The binder covers a patch of its target made of β-strands, the loops beside them and a short stretch of helix, a surface that mixes polar, charged and hydrophobic side chains. The target is a pyridoxamine 5'-phosphate oxidase family protein from an unclassified Allomuricauda, and the sequence may represent just one domain. The binder is an 83-residue helical minibinder.

Target sequence: MNTLNYNENPEGLLKIKRLVEKEKTVMVASNLGKIPFAVCPMVLQQIDKQGDLWFFVSRTSGLFEDIERDNRVQILYNDQEELNYLSLFGNATHIVDTQKRKALWKPSLNNWFDGVEDSDIVLINVRIVNAFFWDANDNNYASTPKQNKSDASNNDDLGTEKGFIKL

Starting binder sequence: SEKEEIVDLMLKIAEKEGGDLTSGKAMSAARQIVTDYDKKVEAGEDDDEDAEEEREAARIALEAADNDDLYDEAYREYKRLQQ

Modelled complex:
Amino acid sequence: MNTLNYNENPEGLLKIKRLVEKEKTVMVASNLGKIPFAVCPMVLQQIDKQGDLWFFVSRTSGLFEDIERDNRVQILYNDQEELNYLSLFGNATHIVDTQKRKALWKPSLNNWFDGVEDSDIVLINVRIVNAFFWDANDNNYASTPKQNKSDASNNDDLGTEKGFIKL
Amino acid sequence: SEKEEIVDLMLKIAEKEGGDLTSGKAMSAARQIVTDYDKKVEAGEDDDEDAEEEREAARIALEAADNDDLYDEAYREYKRLQQ
Repeated sequence: MNTLNYNENPEGLLKIKRLVEKEKTVMVASNLGKIPFAVCPMVLQQIDKQGDLWFFVSRTSGLFEDIERDNRVQILYNDQEELNYLSLFGNATHIVDTQKRKALWKPSLNNWFDGVEDSDIVLINVRIVNAFFWDANDNNYASTPKQNKSDASNNDDLGTEKGFIKL
Repeated sequence: SEKEEIVDLMLKIAEKEGGDLTSGKAMSAARQIVTDYDKKVEAGEDDDEDAEEEREAARIALEAADNDDLYDEAYREYKRLQQ
């Protein structure tokens, strides 16, 4: 199986944008220098044109505190419907941006916050440094069944795609 | 040097905030500087040379964090200078 490589290639960002669906819950690992590290579910609000990921967090959360100590996060993306998986490494920062907060706000967030003006709302920007992806669903690239075993050693990518992206 | 630029930025941020600056707070402040400056440019308020220099230093810090250990080295130097 050949592993694709998108090192410092604009197509890498396009690949991430194509695989990632906004409004999806992802697992965010933080405090990566400690064992065990922390993990929490977060709803992805946006992947912007720069490839940055945006989230809302509470100022009172462990994730908020972890980012103040160590900006490194690993984001685990899993789409069972499309059979897409990503492991994204990046640097997370807290941002104060009233305009962006209002633009990203959705009524469903009232489950977690007391409206868009809740003082506990913090925006998180995650700048992706690198990623690894698995795209096991051939429907994105016209499905081809995996062939015989002798061809598998030379053409393992025909029914499955995976690769590394460095942005 | 880029390390010196990052250290100088951390010292300025710490002075403004009047206290302890953790590594994560420093990076968040750098991201905030870039974000605020870029919004001012979009609004047509871009004639401040001092703000431009600060934005550039913040950009350097953020890129150092993305690419290698330079950010951590700068933070350790900043902490050493605070003693």

All structures and outcomes here are computed predictions, and none has been checked by experiment. Each variant makes one or more replacements in the binder and is compared with the running best, which is initially the starting design.

Problem: What follows from K25Q, in the binder's second helix?

Solution: It is predicted to weaken binding greatly. K25 rests against the target's E68, and their backbones share a hydrogen bond. With glutamine, the model cannot place the binder reliably. Losing a positive charge near the glutamate may matter, but there are no dependable new contacts to confirm this. The starting design remains the running best.

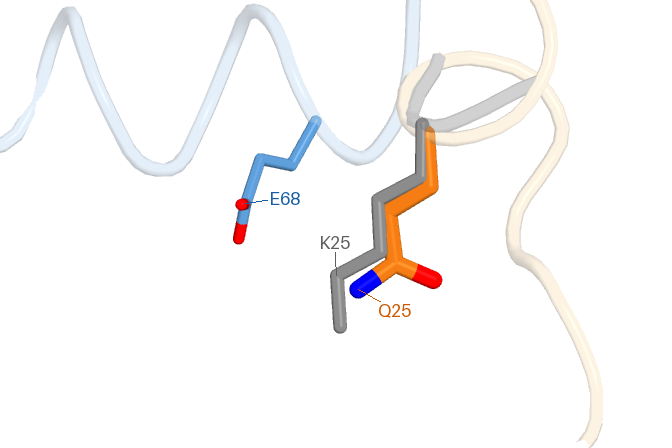
K25Q beside target E68, laid onto the earlier pose, with the old side chain gray, the new one orange and target residues blue. Dashes in these pictures mark polar contacts in a single prediction; the text follows the consensus of the predictions, so the two can differ.

Problem: How does Q32E/N67D, in the second and third helices, fare?

Solution: This variant is expected to be a much weaker binder. Q32 lies against the target's V96 and hydrogen-bonds to its backbone, while binder N67 only grazes target K166. The variant has no trustworthy bound position. Glutamate cannot donate a hydrogen bond as glutamine can, which may contribute, but the replacements cannot be judged separately.

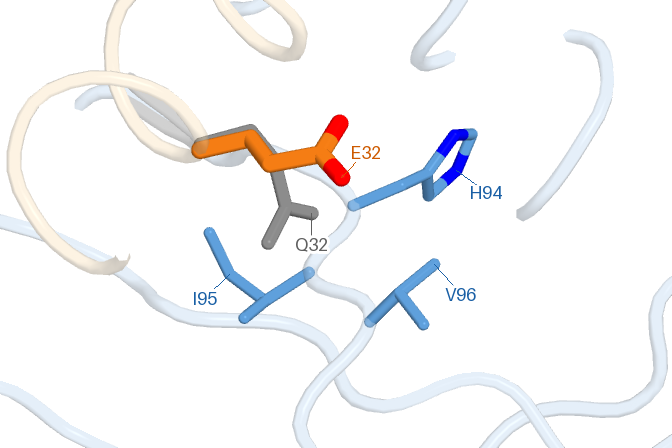
Q32E, laid onto the earlier pose, with target H94, I95 and V96.

Problem: What does S28N do in the second helix?

Solution: It is predicted to weaken binding sharply. S28 sits against the target's H94 and hydrogen-bonds to its backbone. With asparagine, the binder's placement becomes uncertain. A serine this close to the target's main chain may leave little room for a larger group.

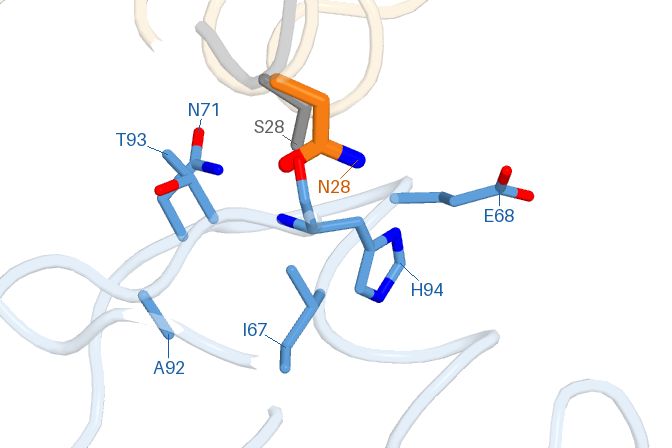
S28N, laid onto the earlier pose, among target residues including E68, N71, T93 and H94.

Problem: What is the effect of T35Y, farther along the same helix?

Solution: A much stronger binder is expected. T35 only brushes the target's I95 and D97. Tyrosine lies against both, reaches target W54 and forms a hydrogen bond with D97. Its ring suits the hydrophobic neighbors and its hydroxyl suits the carboxylate, which probably outweighs the loss of a hydrogen bond from binder A65's backbone to target N91. This variant becomes the running best.

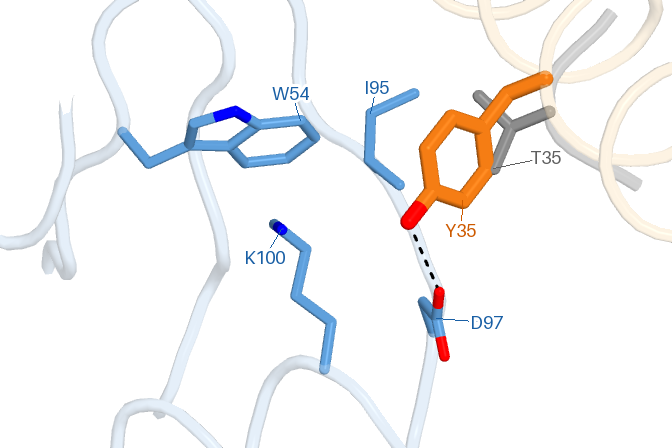
T35Y with target W54, I95, D97 and K100.

Problem: How does Q32M/K39I, also in the second helix, compare?

Solution: Binding is predicted to weaken greatly. M32 keeps glutamine's contact with the target's I95 and V96 but loses the hydrogen bond to the V96 backbone. I39 scarcely reaches target D97, with which K39 forms a salt bridge. Hydrogen bonds from binder G24 to target N71 and binder D66 to target N91 also disappear. Hydrophobic groups seem a poor trade for these polar links, though either replacement could dominate.

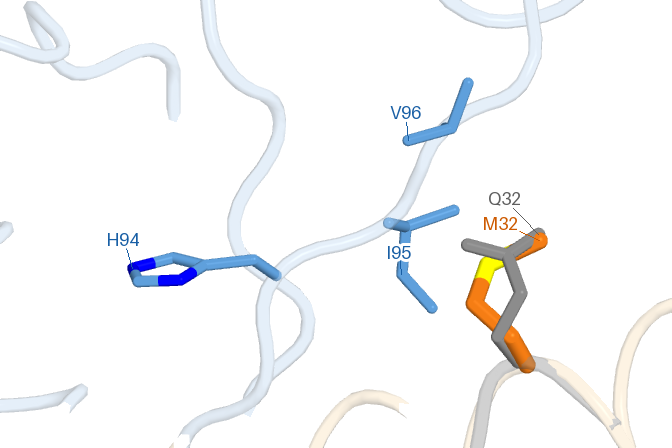
Q32M with target H94, I95 and V96.

Problem: What happens with G24Q/S28L, near the start of the second helix?

Solution: The pair is expected to make a far weaker binder. G24's backbone hydrogen-bonds to the target's E68 and N71, whereas Q24 merely leans on E68. L28 loses serine's bond to the target's H94 backbone and only skims E68 and H94. Binder T22 also loses its bond to the E68 backbone. The added bulk probably prevents a close approach, and a new hydrogen bond from binder E42 to target Q50 does not compensate.

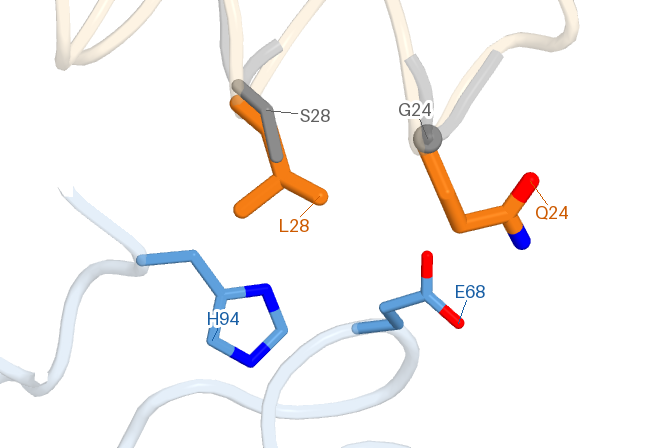
G24Q/S28L with target E68 and H94, the old binder laid onto the new pose.

Problem: What comes of M27L/S28T, at neighboring positions in that helix?

Solution: Predicted binding is about the same. Like methionine, L27 lies across the target's N71, N91 and T93. T28 stays against target T93 and H94, although the backbone hydrogen bond is gone. Similar size and character seem to preserve the fit, even without that bond. The running best still carries only T35Y.

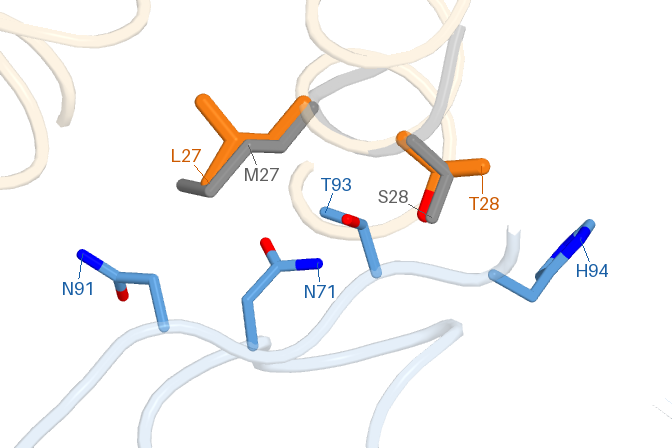
M27L/S28T with target N71, N91, T93 and H94.

Problem: How does D66S, in the third helix, affect the design?

Solution: It leaves predicted binding essentially unchanged. D66 hydrogen-bonds to the target's N91 and touches V129, and serine keeps only the V129 contact. The hydrogen bond therefore appears to add little. The replacement is not carried forward.

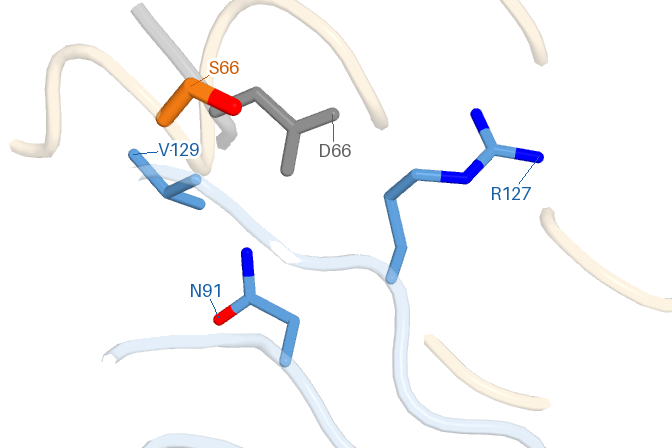
D66S with target N91, R127 and V129.

Problem: What does M27K/A65Y, spanning the second and third helices, do?

Solution: A weaker binder is expected. K27 hydrogen-bonds to the target's N71 but gives up methionine's contact with N91 and T93. A65 grazes target N91, while Y65 finds no lasting partner. Binder R31 gains a salt bridge with target D52, but binder G24 loses its bond to N71. Lysine may cover the strand surface less well, although the tyrosine could share responsibility.

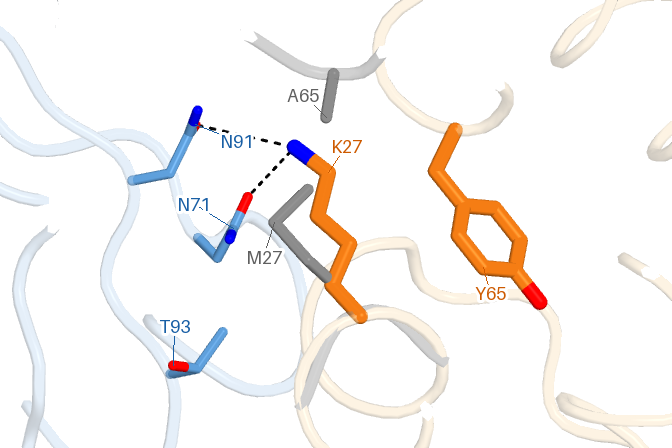
M27K/A65Y with target N71, N91 and T93.

Problem: What is the result of E45L/D68N, both in binder loops?

Solution: Together they are predicted to strengthen binding. Neither position makes a persistent contact with the target before or after, so the contacts do not explain the gain. Each replacement removes a negative charge, which might help a very acidic binder indirectly. The running best now carries T35Y/E45L/D68N.

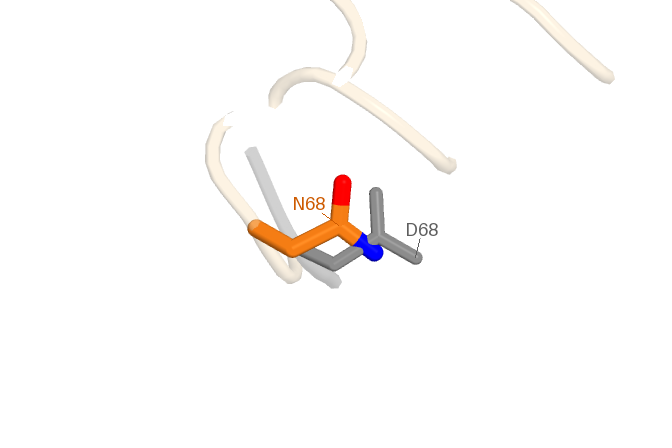
D68N, with no target residue near enough to be drawn.

Problem: How does S23I/K25F, at the start of the second helix, fare?

Solution: Little change in binding is predicted. S23 brushes the target's E68, R69 and N71, and I23 brushes only R69. F25 keeps lysine's contact with E68 and makes a backbone hydrogen bond to it. Elsewhere, gains such as a salt bridge from binder D66 to target R127 accompany losses, including binder M27's contact with target N91 and T93. A positive charge at 25 is thus not essential in this setting, and a ring may supply contact that glutamine could not. The pair is not kept.

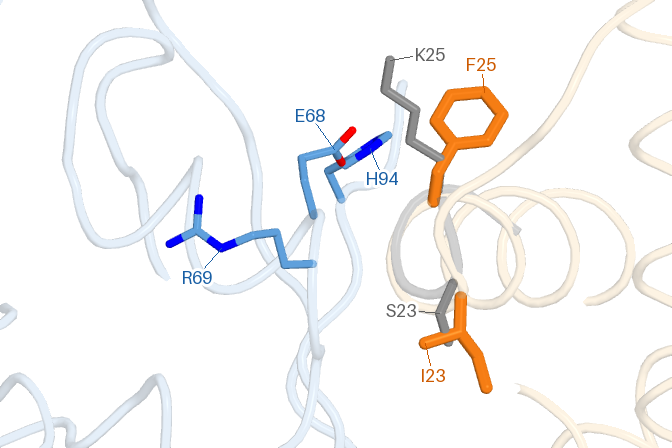
S23I/K25F with target E68, R69 and H94.

Problem: What does S23D do at the same end of the helix?

Solution: It is predicted to weaken binding. Aspartate, like serine, makes only glancing contact with the target's E68, R69 and N71, so the contacts offer no explanation. Repulsion from E68 is possible, despite the nearby R69.

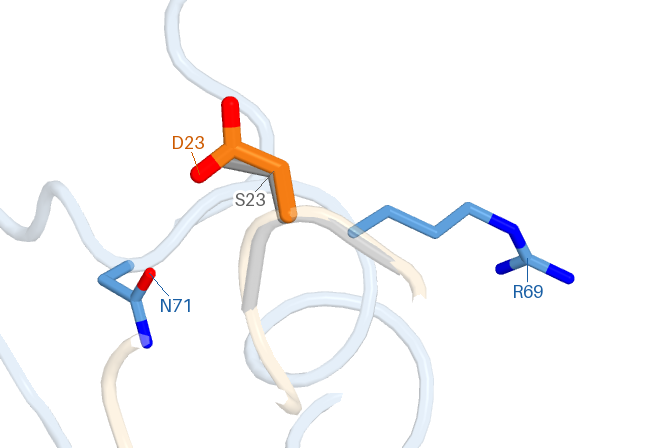
S23D with target R69 and N71.

Problem: How does M27Y, in the second helix, compare?

Solution: This variant is expected to be a weaker binder. Tyrosine keeps methionine's contact with the target's N71, N91 and T93 and adds a hydrogen bond to N91. However, binder R31 leaves target I95 and R127 for a salt bridge with D52, and binder Q32 also loses touch with I95. The ring may disturb the fit farther along the helix, costing more than the new bonds provide.

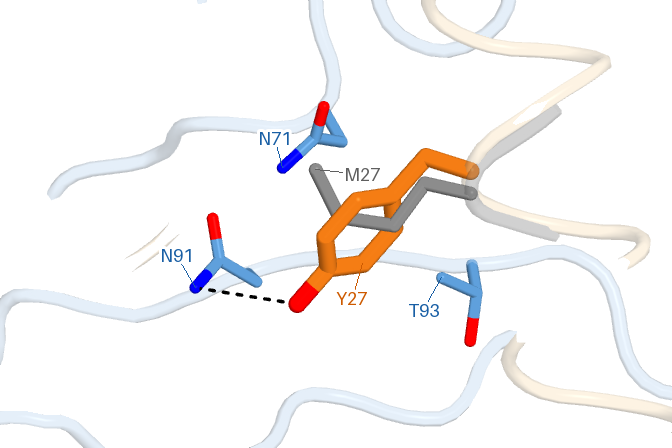
M27Y with target N71, N91 and T93.

Problem: What follows from M27F/Y35I, both in the second helix?

Solution: Binding is predicted to weaken substantially. F27 touches the same target residues as methionine. I35 still meets the target's W54 and I95 but loses tyrosine's contact and hydrogen bond with D97. Bonds from binder G24, D66 and N67 to target N71, N91 and K166, respectively, also vanish. Removing the tyrosine is a likely cause, given its earlier benefit, but a ring at 27 may contribute too.

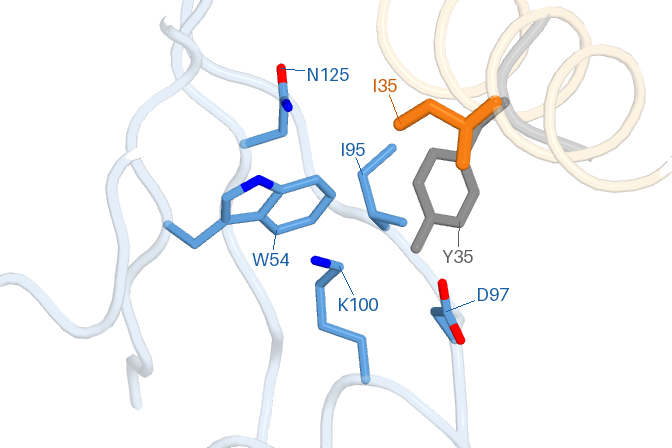
Y35I with target W54, I95, D97, K100 and N125.

Problem: What is the effect of R31M/D66E, in the second and third helices?

Solution: The expected result is a weaker binder. R31 lies against the target's T93, I95 and R127, despite sharing R127's positive charge, and M31 keeps only T93 and I95. E66 retains target V129 but loses the hydrogen bond to N91. Because serine at 66 loses that bond harmlessly, the missing arginine or the longer glutamate is the likelier cause. Removing a like-charge pair brings no net benefit here.

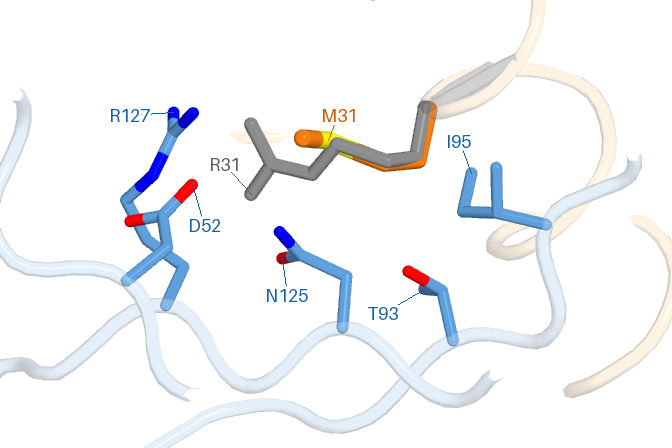
R31M with target D52, T93, I95, N125 and R127.

Problem: What happens with M27Q/S28N, side by side in the second helix?

Solution: They are predicted to weaken binding severely. Q27 trades methionine's broad contact for a hydrogen bond to the target's N71. N28 bonds to target H94 and its backbone but loses serine's contact with T93. Binder R31 shifts from target I95 and R127 toward D52 and N125, and binder G24 loses its bond to N71. As with S28N alone, the larger side chain may spoil a close fit, whatever hydrogen bonds it offers.

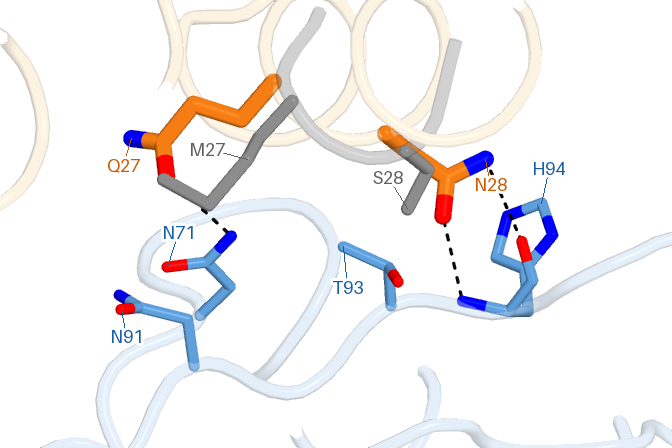
M27Q/S28N with target N71, N91, T93 and H94.

Problem: How does D66T, in the third helix, fare?

Solution: Predicted binding stays about level. Threonine keeps the contact with the target's V129 and drops the hydrogen bond to N91, while binder N67 loses its bond to target K166. As with serine, these peripheral bonds seem dispensable. The running best is unchanged.

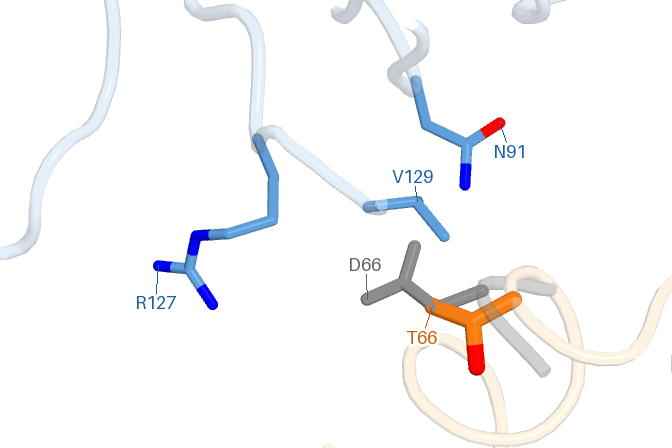
D66T with target N91, R127 and V129.

The best design overall carries T35Y/E45L/D68N. It has a confidently modelled interface and is expected to be a much stronger binder than the starting design.

Final binder sequence: SEKEEIVDLMLKIAEKEGGDLTSGKAMSAARQIVYDYDKKVEAGLDDDEDAEEEREAARIALEAADNNDLYDEAYREYKRLQQ

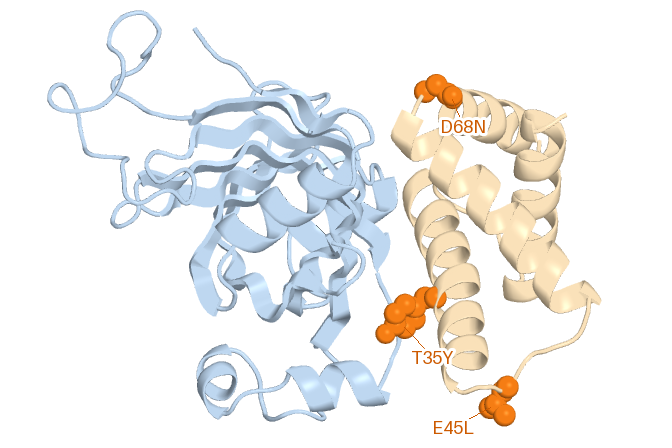
The final complex, with the target pale blue, the binder pale orange and the side chains that differ from the start as orange spheres.

For this target, the predictions favor a binder whose second helix lies closely along the surface from target E68 to D97. The clearest preference is tyrosine at binder position 35, with its ring against target W54 and I95 and a hydrogen bond to D97. At the other end, they favor small residues: glycine at 24, whose backbone bonds to target E68 and N71, and serine or perhaps threonine at 28, beside target H94. Position 27 suits methionine or leucine across target N71, N91 and T93. Position 25 accepts lysine against target E68, or phenylalanine when paired with S23I. Binder R31, Q32 and K39 are worth keeping for their contacts with target I95, V96 and D97, although each was replaced only in combination.

The third helix appears more forgiving, with aspartate, serine or threonine all serving at 66. The loop pair E45L/D68N helps in the model without any lasting target contact. The predictions argue against aspartate at 23, glutamine at 25, larger side chains at 24 and 28, and aromatic or polar residues at 27, with the caveat that several of these appear only in pairs. They also discourage buying an extra hydrogen bond or salt bridge at the expense of the second helix's close fit.